User: The target is the beta-lactamase-inhibitor-like PepSY-like domain-containing protein from Segetibacter.

Target sequence: MKKLLLAAFVVATFATTAFAEPTKVNYLALKNFAAEFKKASDVSWSTTGEFVKATFVADNQRMEAFYTLAGEKIGTSRGISIDELPLKAKRAFAKKYESYNVKESILFEGTDEDAYFIKAENDAEEVIVKVSEGGSVSVFKRNKK

Starting minibinder: DEKEIFKELLEKGLKALGLNKKDWELLIAEKFKEGDEYHYYFVLKKKGTDLAVIIETDEKGKVLYAMFFDLETGEILATYSDEKYKYYQNQ

A model of the two together, with the target as the first chain:
Amino acid sequence: MKKLLLAAFVVATFATTAFAEPTKVNYLALKNFAAEFKKASDVSWSTTGEFVKATFVADNQRMEAFYTLAGEKIGTSRGISIDELPLKAKRAFAKKYESYNVKESILFEGTDEDAYFIKAENDAEEVIVKVSEGGSVSVFKRNKK
Amino acid sequence: DEKEIFKELLEKGLKALGLNKKDWELLIAEKFKEGDEYHYYFVLKKKGTDLAVIIETDEKGKVLYAMFFDLETGEILATYSDEKYKYYQNQ
Repeated sequence: MKKLLLAAFVVATFATTAFAEPTKVNYLALKNFAAEFKKASDVSWSTTGEFVKATFVADNQRMEAFYTLAGEKIGTSRGISIDELPLKAKRAFAKKYESYNVKESILFEGTDEDAYFIKAENDAEEVIVKVSEGGSVSVFKRNKK
Repeated sequence: DEKEIFKELLEKGLKALGLNKKDWELLIAEKFKEGDEYHYYFVLKKKGTDLAVIIETDEKGKVLYAMFFDLETGEILATYSDEKYKYYQNQ
């Protein structure tokens, strides 16, 4: 359950899979979103069939909030630069992927876990790498070219 | 004009629930396709309070569902479902 939801989150955040407008928004997700993000603007909803996502602007930053199909909060994400990673995490990523071109970096703040996800590529492959708050590095997804 | 459609349907929904539009601030408005028609969703906050409402209407402004909740705590205070819509939703 938790691993599947995190996988769906990574796909949604990096926009590597087509999202559709939901056929119906979950009322509990909508309620929980409104209660937490009272000043959000430019709100839109989408789904992968595994979870629902709200894309919105708060504090002049575009963010995403993720909910299970039952309306329970999974977490939020926002774009960051690679330079915003904690030093230990940045060094751990660089040790393995210094030759890769970083395409996108996000901070995910979840109910169970905070993590950094980095999309990077070279001539042979594209990877999405999870870097934990403590600096542990693992491949979340890998696509050969 | 799609904005005019949202405005018209919200006014009909508020009237059907006995709510005065001048007392309520719109927070979210969204449209979803359900089968061969669109349904419209609105989240509003009563001005000067923490009372909020979610309203769902059909394309004619009939209220299909409403949920009143406390915006600060998230507590659900009351719900309303149209009898025909409640049956359809549970299938």

Reply: Every structure and effect described here comes from computational prediction, and none has been measured.

User: Should Met67Tyr be considered a downgrade from the starting design?

Reply: Yes, a predicted downgrade. Met67, on the binder's fourth strand, rests against Lys31 in the target's helix. With tyrosine there, the complex cannot be placed reliably. A rigid ring may fit poorly where a flexible chain could settle beside the lysine. The starting design remains the template on which mutations are made.

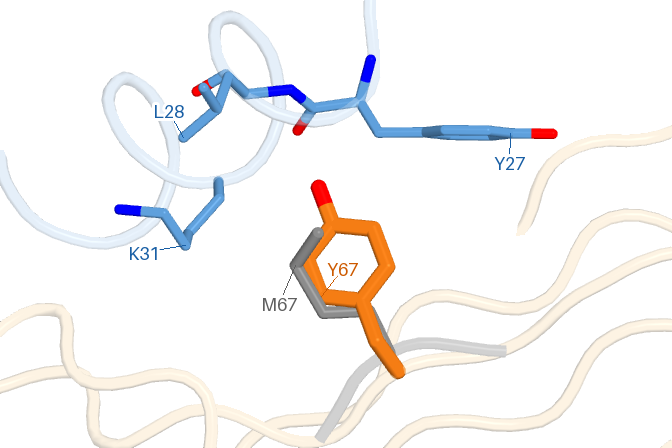
Met67Tyr, laid onto the earlier pose near target Tyr27, Leu28 and Lys31, with the old side chain gray, the new one orange and target residues blue. Here and below, any dashes link polar atoms that lie close in one sampled model; the discussion ignores those that don't recur across predictions.

User: What does Phe69Tyr do to binding?

Reply: Negative, by prediction. Phe69, on the same binder strand, also lies against target Lys31. The mutation adds only a hydroxyl, yet leaves no trustworthy pose. There may be no room or polar partner for that group.

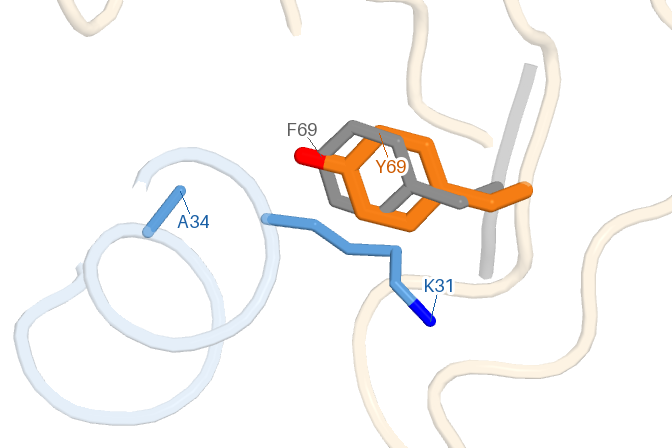
Phe69Tyr beside target Lys31 and Ala34.

User: Would I regret ordering Tyr85Trp?

Reply: Not really; predicted binding is about the same. Tyr85, in the binder's second helix, hydrogen-bonds to target Lys24 and Tyr27, while tryptophan makes no consistent contact. Elsewhere, binder Glu30 gains contact with target Trp45, and binder Phe32 loses target Thr23. Those hydrogen bonds appear dispensable, but the template keeps Tyr85.

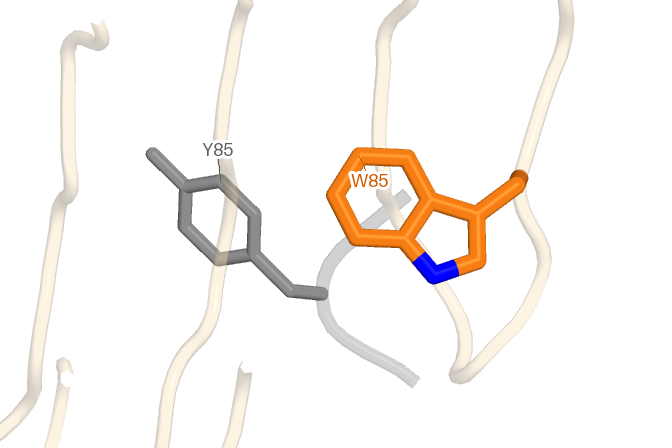
Tyr85Trp, with the old binder laid onto the new pose and no target residue close enough to draw.

User: Could Leu71Trp cost the binder some of its grip?

Reply: Yes, the modelled grip loosens. Leu71 sits in a binder loop and touches target Ala34 and Lys38, around the end of the helix. The tryptophan design has no dependable pose, perhaps because the indole is too bulky for a spot that accommodates leucine.

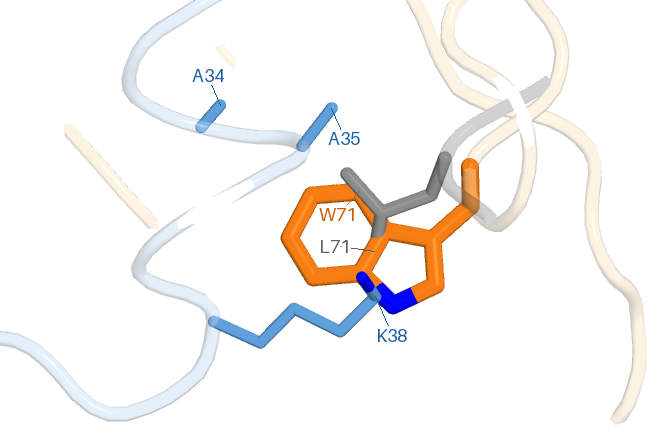
Leu71Trp near target Ala34, Ala35 and Lys38.

User: Phe32Leu would impair recognition of the target. True?

Reply: True, recognition is predicted to suffer. Phe32, on the binder's first strand, spreads across target Pro22, Thr23, Lys24, Val25 and Trp45. With leucine, the binding arrangement becomes uncertain. In this template the ring may be supplying coverage that leucine cannot match.

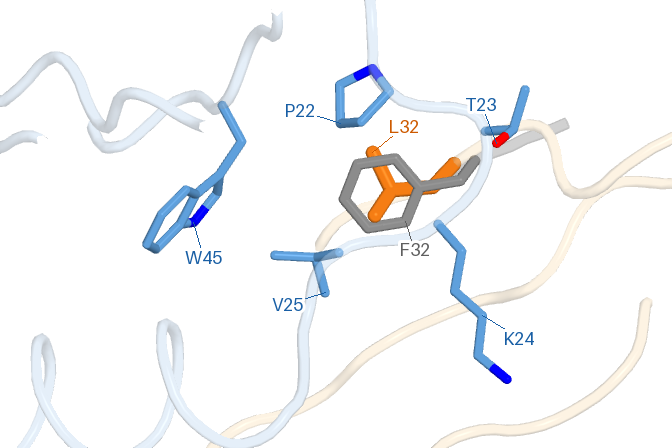
Phe32Leu, laid onto the earlier pose by target Pro22, Thr23, Lys24, Val25 and Trp45.

User: Suppose I introduce Glu30Leu. What happens to binding?

Reply: Predicted binding increases. Glu30, on the binder's first strand, only grazes target Val43, Ser44 and Trp45, whereas leucine settles against Trp45. A nonpolar side chain probably suits that indole better than a carboxylate, which is costly to remove from water. The gain comes even though binder Phe32 loses target Thr23 and Lys24, and binder Tyr41 also loses Lys24. This design becomes the template.

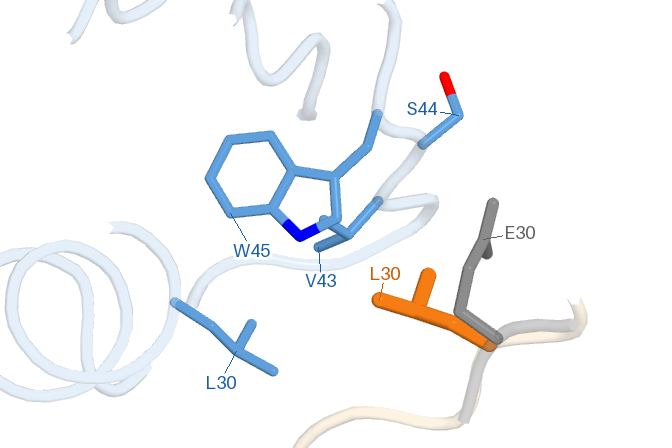
Glu30Leu with target Leu30, Val43, Ser44 and Trp45.

User: Is Tyr41Trp a downgrade from this new template?

Reply: Yes, a large one in the prediction. Tyr41, on the binder's second strand, lies against target Val25 and Tyr27, where a loop leads into the helix. Tryptophan yields no reliable complex. Its wider double ring may crowd this junction, though that is an inference.

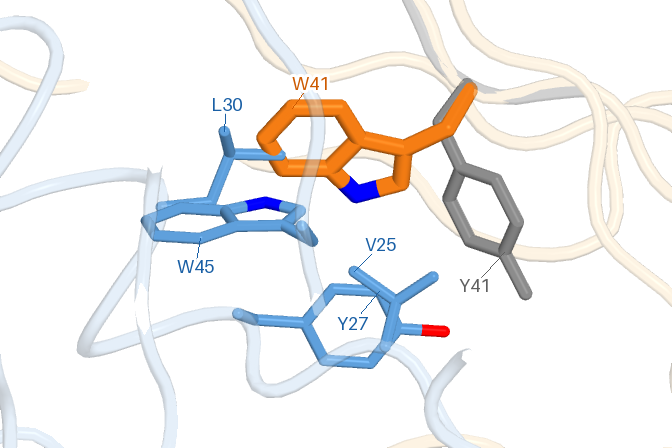
Tyr41Trp, laid onto the earlier pose near target Val25, Tyr27, Leu30 and Trp45.

User: What is the effect of Asn90Tyr?

Reply: Neutral, as modelled. Position 90 is near the binder's C-terminus, in its second helix, and neither asparagine nor tyrosine keeps a steady contact with the target. The added ring seems to find no partner, and the mutation is not carried forward.

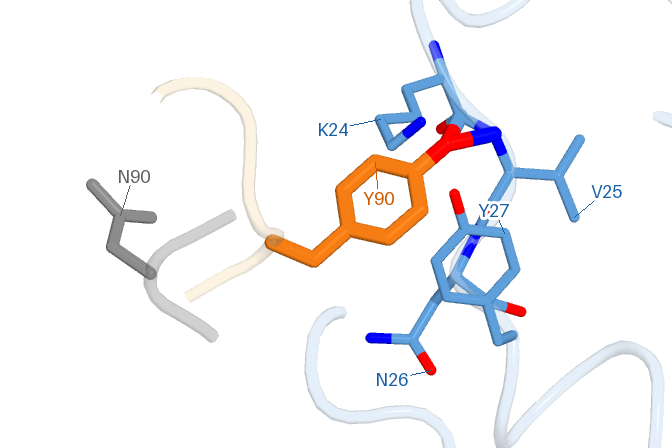
Asn90Tyr, with the old binder laid onto the new pose, near target Lys24, Val25, Asn26 and Tyr27.

User: Is Phe69Gln an order I'd regret?

Reply: Probably; predicted binding gets much worse. The binder gives up the ring that rests on target Lys31, and no convincing pose remains. Lysine has a long hydrocarbon stem beneath its charge, and a polar amide is likely a poor replacement for phenylalanine against it.

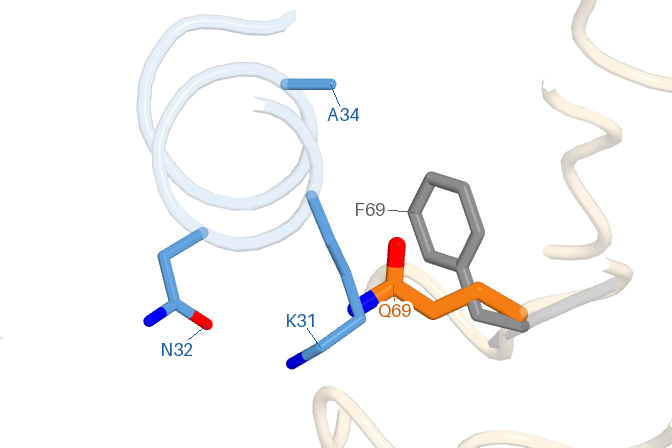
Phe69Gln, laid onto the earlier pose beside target Lys31, Asn32 and Ala34.

User: Might Met67Val loosen the binder's hold?

Reply: Yes, the hold is expected to weaken. Methionine reaches target Lys31, but the shorter valine touches target Tyr27 instead, as binder Ile54 now does too. These new contacts apparently do not compensate. Since tyrosine also fares worse, position 67 seems to suit a long, flexible, unbranched side chain.

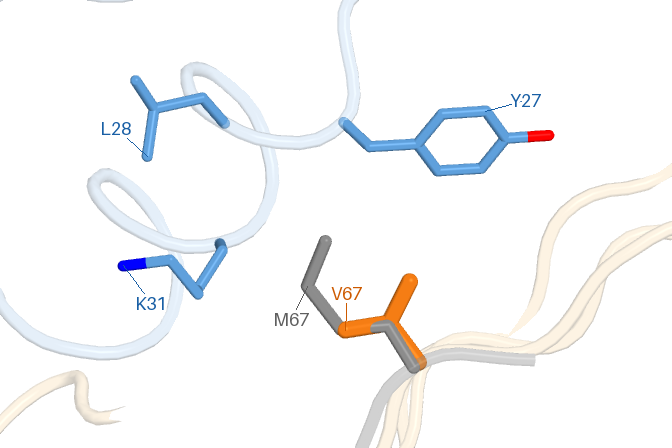
Met67Val with target Tyr27, Leu28 and Lys31.

User: True or false: Phe69Trp would impair recognition.

Reply: True, and the predicted loss is large. Tryptophan keeps an aromatic ring at the binder position facing target Lys31, yet the complex can no longer be modelled with confidence. Together with the tyrosine result, this suggests that aromatic character is not enough and that phenylalanine's size and shape matter.

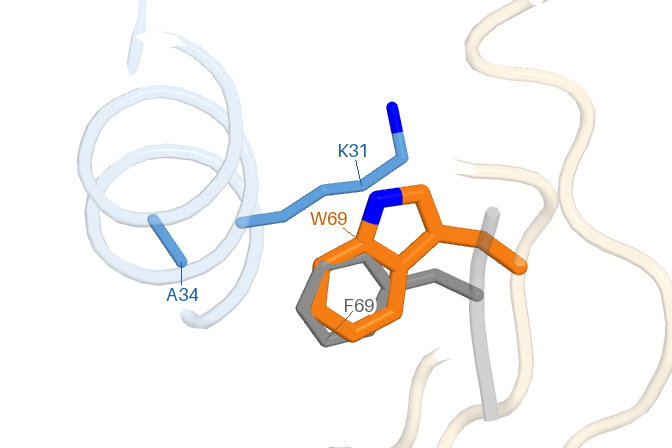
Phe69Trp next to target Lys31 and Ala34.

User: What happens to binding if I put in Leu30Met?

Reply: It stays put in the prediction. The binder's Leu30 contacts target Trp45, and methionine extends this to target Val25, Leu30 and Val43. Other contacts reshuffle: target Ala34, for example, gains binder Ile28 and Val43 but loses Leu71. Either nonpolar side chain seems adequate, and touching more residues brings no clear benefit. The template keeps leucine.

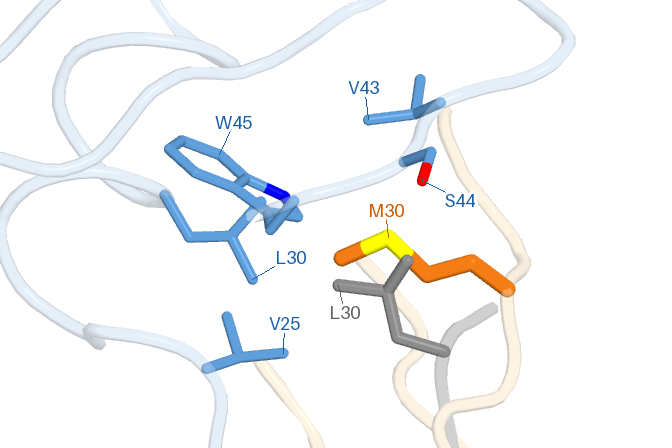
Leu30Met among target Val25, Leu30, Val43, Ser44 and Trp45.

User: Should I count Leu71Gly as a downgrade?

Reply: Yes, a steep predicted downgrade. In this template, the binder's Leu71 covers target Ala34, Ala35 and Lys38, while glycine only brushes the last two. The pose shifts, and binder Ile28 loses target Val43. Leucine probably helps seat this end of the binder, with glycine offering too little bulk and tryptophan too much.

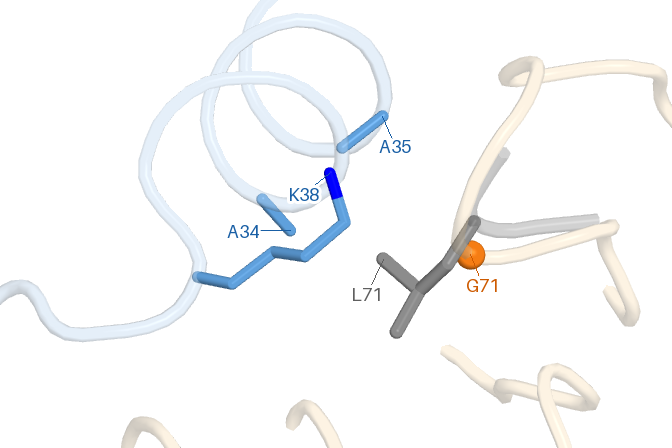
Leu71Gly near target Ala34, Ala35 and Lys38.

User: A verdict on the effect of Phe69Pro?

Reply: Negative, and strongly so in the model. The ring facing target Lys31 is gone, and the binder finds no well-defined placement. Proline also lacks the backbone NH used in strand pairing, so it may disturb the binder's own sheet.

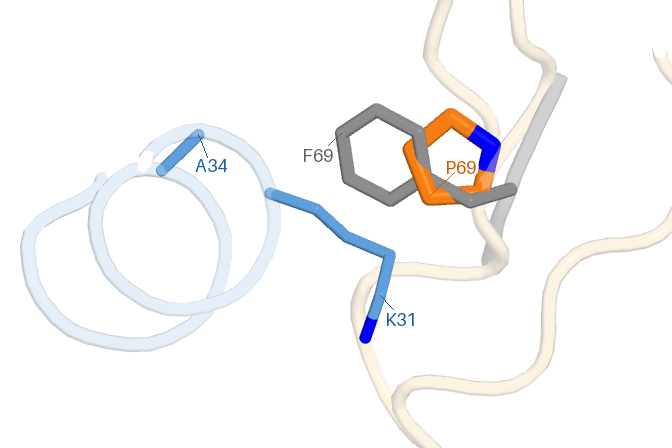
Phe69Pro, laid onto the earlier pose by target Lys31 and Ala34.

User: Would ordering Ile28Phe be a cause for regret?

Reply: No, it improves predicted binding. Ile28, on the binder's first strand, touches target Phe33 and Val43. Phenylalanine keeps both and adds target Leu30 and Trp45, plausibly filling more of the hydrophobic patch between the target's helix and strand.

Nearby, binder Phe32 trades target Val25 and Trp45 for Thr23 and Lys24. Binder Tyr41 regains Lys24, and binder Val43 loses target Leu30. The template now carries Ile28Phe + Glu30Leu.

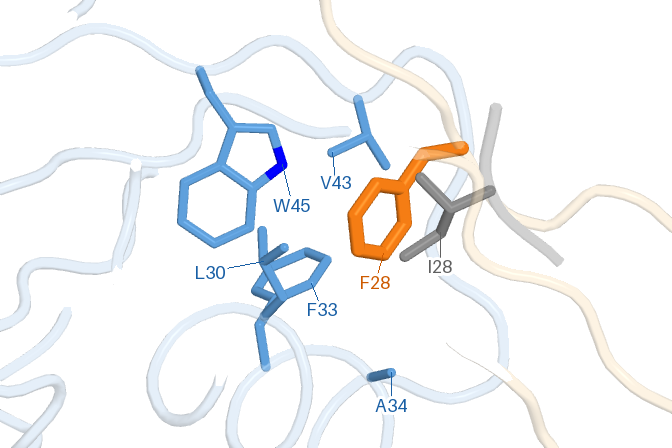
Ile28Phe with target Leu30, Phe33, Ala34, Val43 and Trp45.

User: Could Phe32Thr cost some grip?

Reply: No, the predicted grip tightens. The binder's Phe32 now touches only target Thr23 and Lys24, and threonine sits against Pro22 and Thr23. Binder Phe28 adds target Ala34, Glu56 packs against target Tyr27, and Glu34 takes over target Lys24 from Tyr41.

With binder Phe28 and Leu30 covering target Trp45, a ring at position 32 may no longer be needed. Threonine, small and well suited to strands, may fit better beside this fairly polar loop. The leucine result comes from a different template, so the two are not directly comparable. Phe32Thr joins the template.

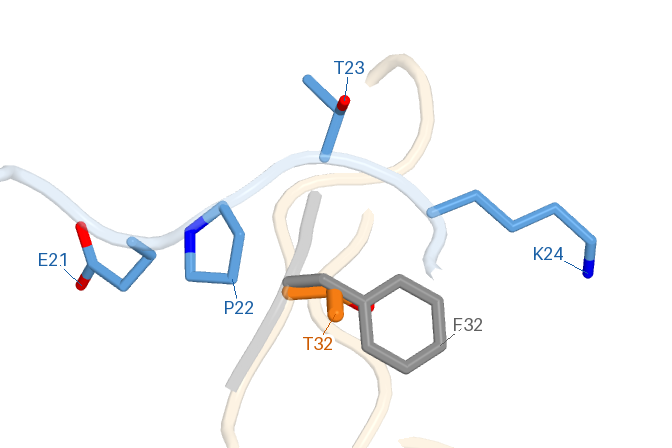
Phe32Thr alongside target Glu21, Pro22, Thr23 and Lys24.

User: Is it true that Phe28Gln would impair recognition?

Reply: True, according to the prediction. The binder's Phe28 contacts target Leu30, Phe33, Ala34, Val43 and Trp45, and glutamine retains only Phe33 and Val43. Binder Leu30 and Thr32 lose contacts too. Binder Tyr41 gains a hydrogen bond to the backbone of target Val25, but that apparently cannot offset placing a polar amide on a hydrophobic patch.

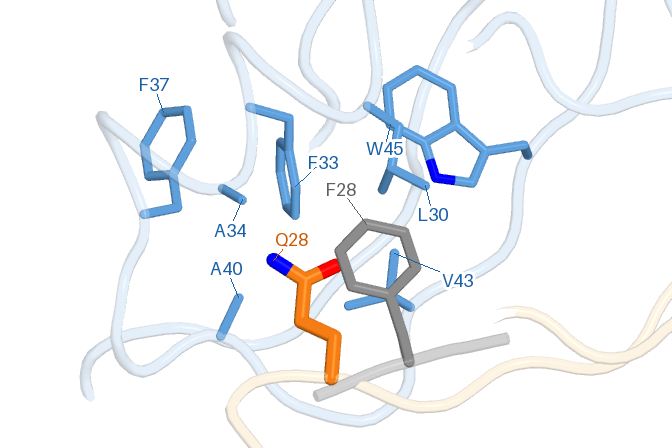
Phe28Gln near target Leu30, Phe33, Ala34, Phe37, Ala40, Val43 and Trp45.

User: If I introduce Gln89Pro, what happens to binding?

Reply: Computed binding holds roughly steady. Gln89, in the binder's second helix, skims target Lys24 and Tyr27, and proline just skims Asn26. Proline often disrupts helices, but so close to the chain's end it probably has little to disturb. The template keeps glutamine.

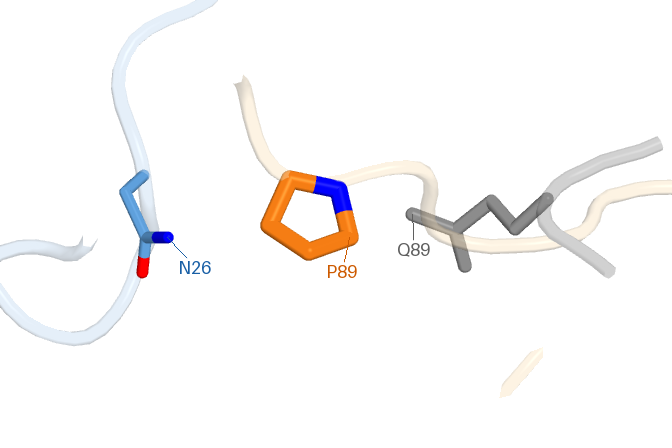
Gln89Pro, with the old binder laid onto the new pose, near target Asn26.

User: Would Ile54Leu be a downgrade from the template?

Reply: No, essentially a lateral move in the prediction. Ile54, on the binder's third strand, contacts target Leu30 and Lys31. Leucine keeps Leu30 and exchanges Lys31 for Tyr27. The two isomers seem to cover this face of the helix about equally well, and isoleucine stays.

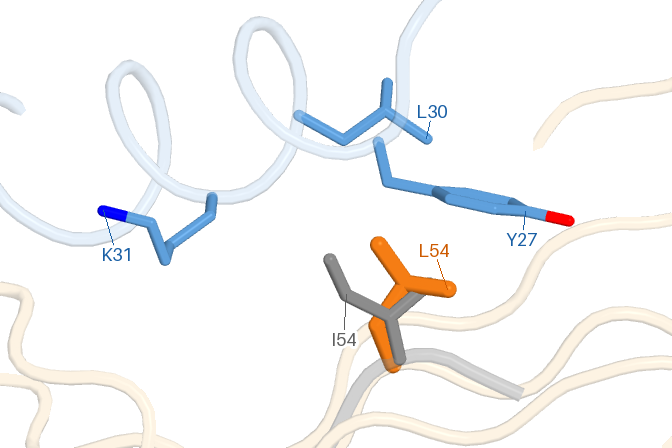
Ile54Leu with target Tyr27, Leu30 and Lys31.

User: Which design comes out best overall?

Reply: The one carrying Ile28Phe + Glu30Leu + Phe32Thr, all on the binder's first strand. It is predicted to bind far better than the starting design, with a confidently modelled interface.

Its sequence is: DEKEIFKELLEKGLKALGLNKKDWELLFALKTKEGDEYHYYFVLKKKGTDLAVIIETDEKGKVLYAMFFDLETGEILATYSDEKYKYYQNQ

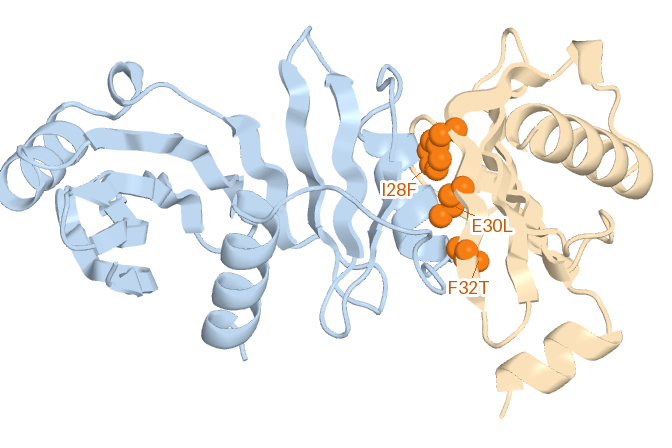
The whole final complex, with the target pale blue, the binder pale orange and the side chains that differ from the start shown as orange spheres.

User: What does this target want from a binder?

Reply: The predictions favor nonpolar cover for the patch formed by target Leu30, Phe33, Val43 and Trp45. That means phenylalanine at binder position 28 and leucine or methionine at 30. With Phe28 and Leu30 in place, they favor threonine at 32, next to target Pro22 and Thr23, where the backbone of binder Lys33 also hydrogen-bonds to that of Pro22.

Along the target's helix, they favor keeping a close fit. Binder Met67 and Phe69 lie against target Lys31, and every replacement tried for either is predicted to weaken binding. Binder position 71 suits a medium-sized leucine against target Ala34 and Lys38, position 41 prefers tyrosine to tryptophan beside target Tyr27, and 54 accepts isoleucine or leucine. The binder's hydrogen bonds from Glu56 to target Tyr27 and from the Gly74 backbone to target Lys31 appear in both the starting and final designs, though their importance is untested.

The predictions argue against polar side chains at binder positions 28 and 30, larger rings at 41, 67, 69 and 71, shortening 67 or 71, and glutamine or proline at 69. The changes tried at 85, 89 and 90, in the binder's last helix, make little predicted difference.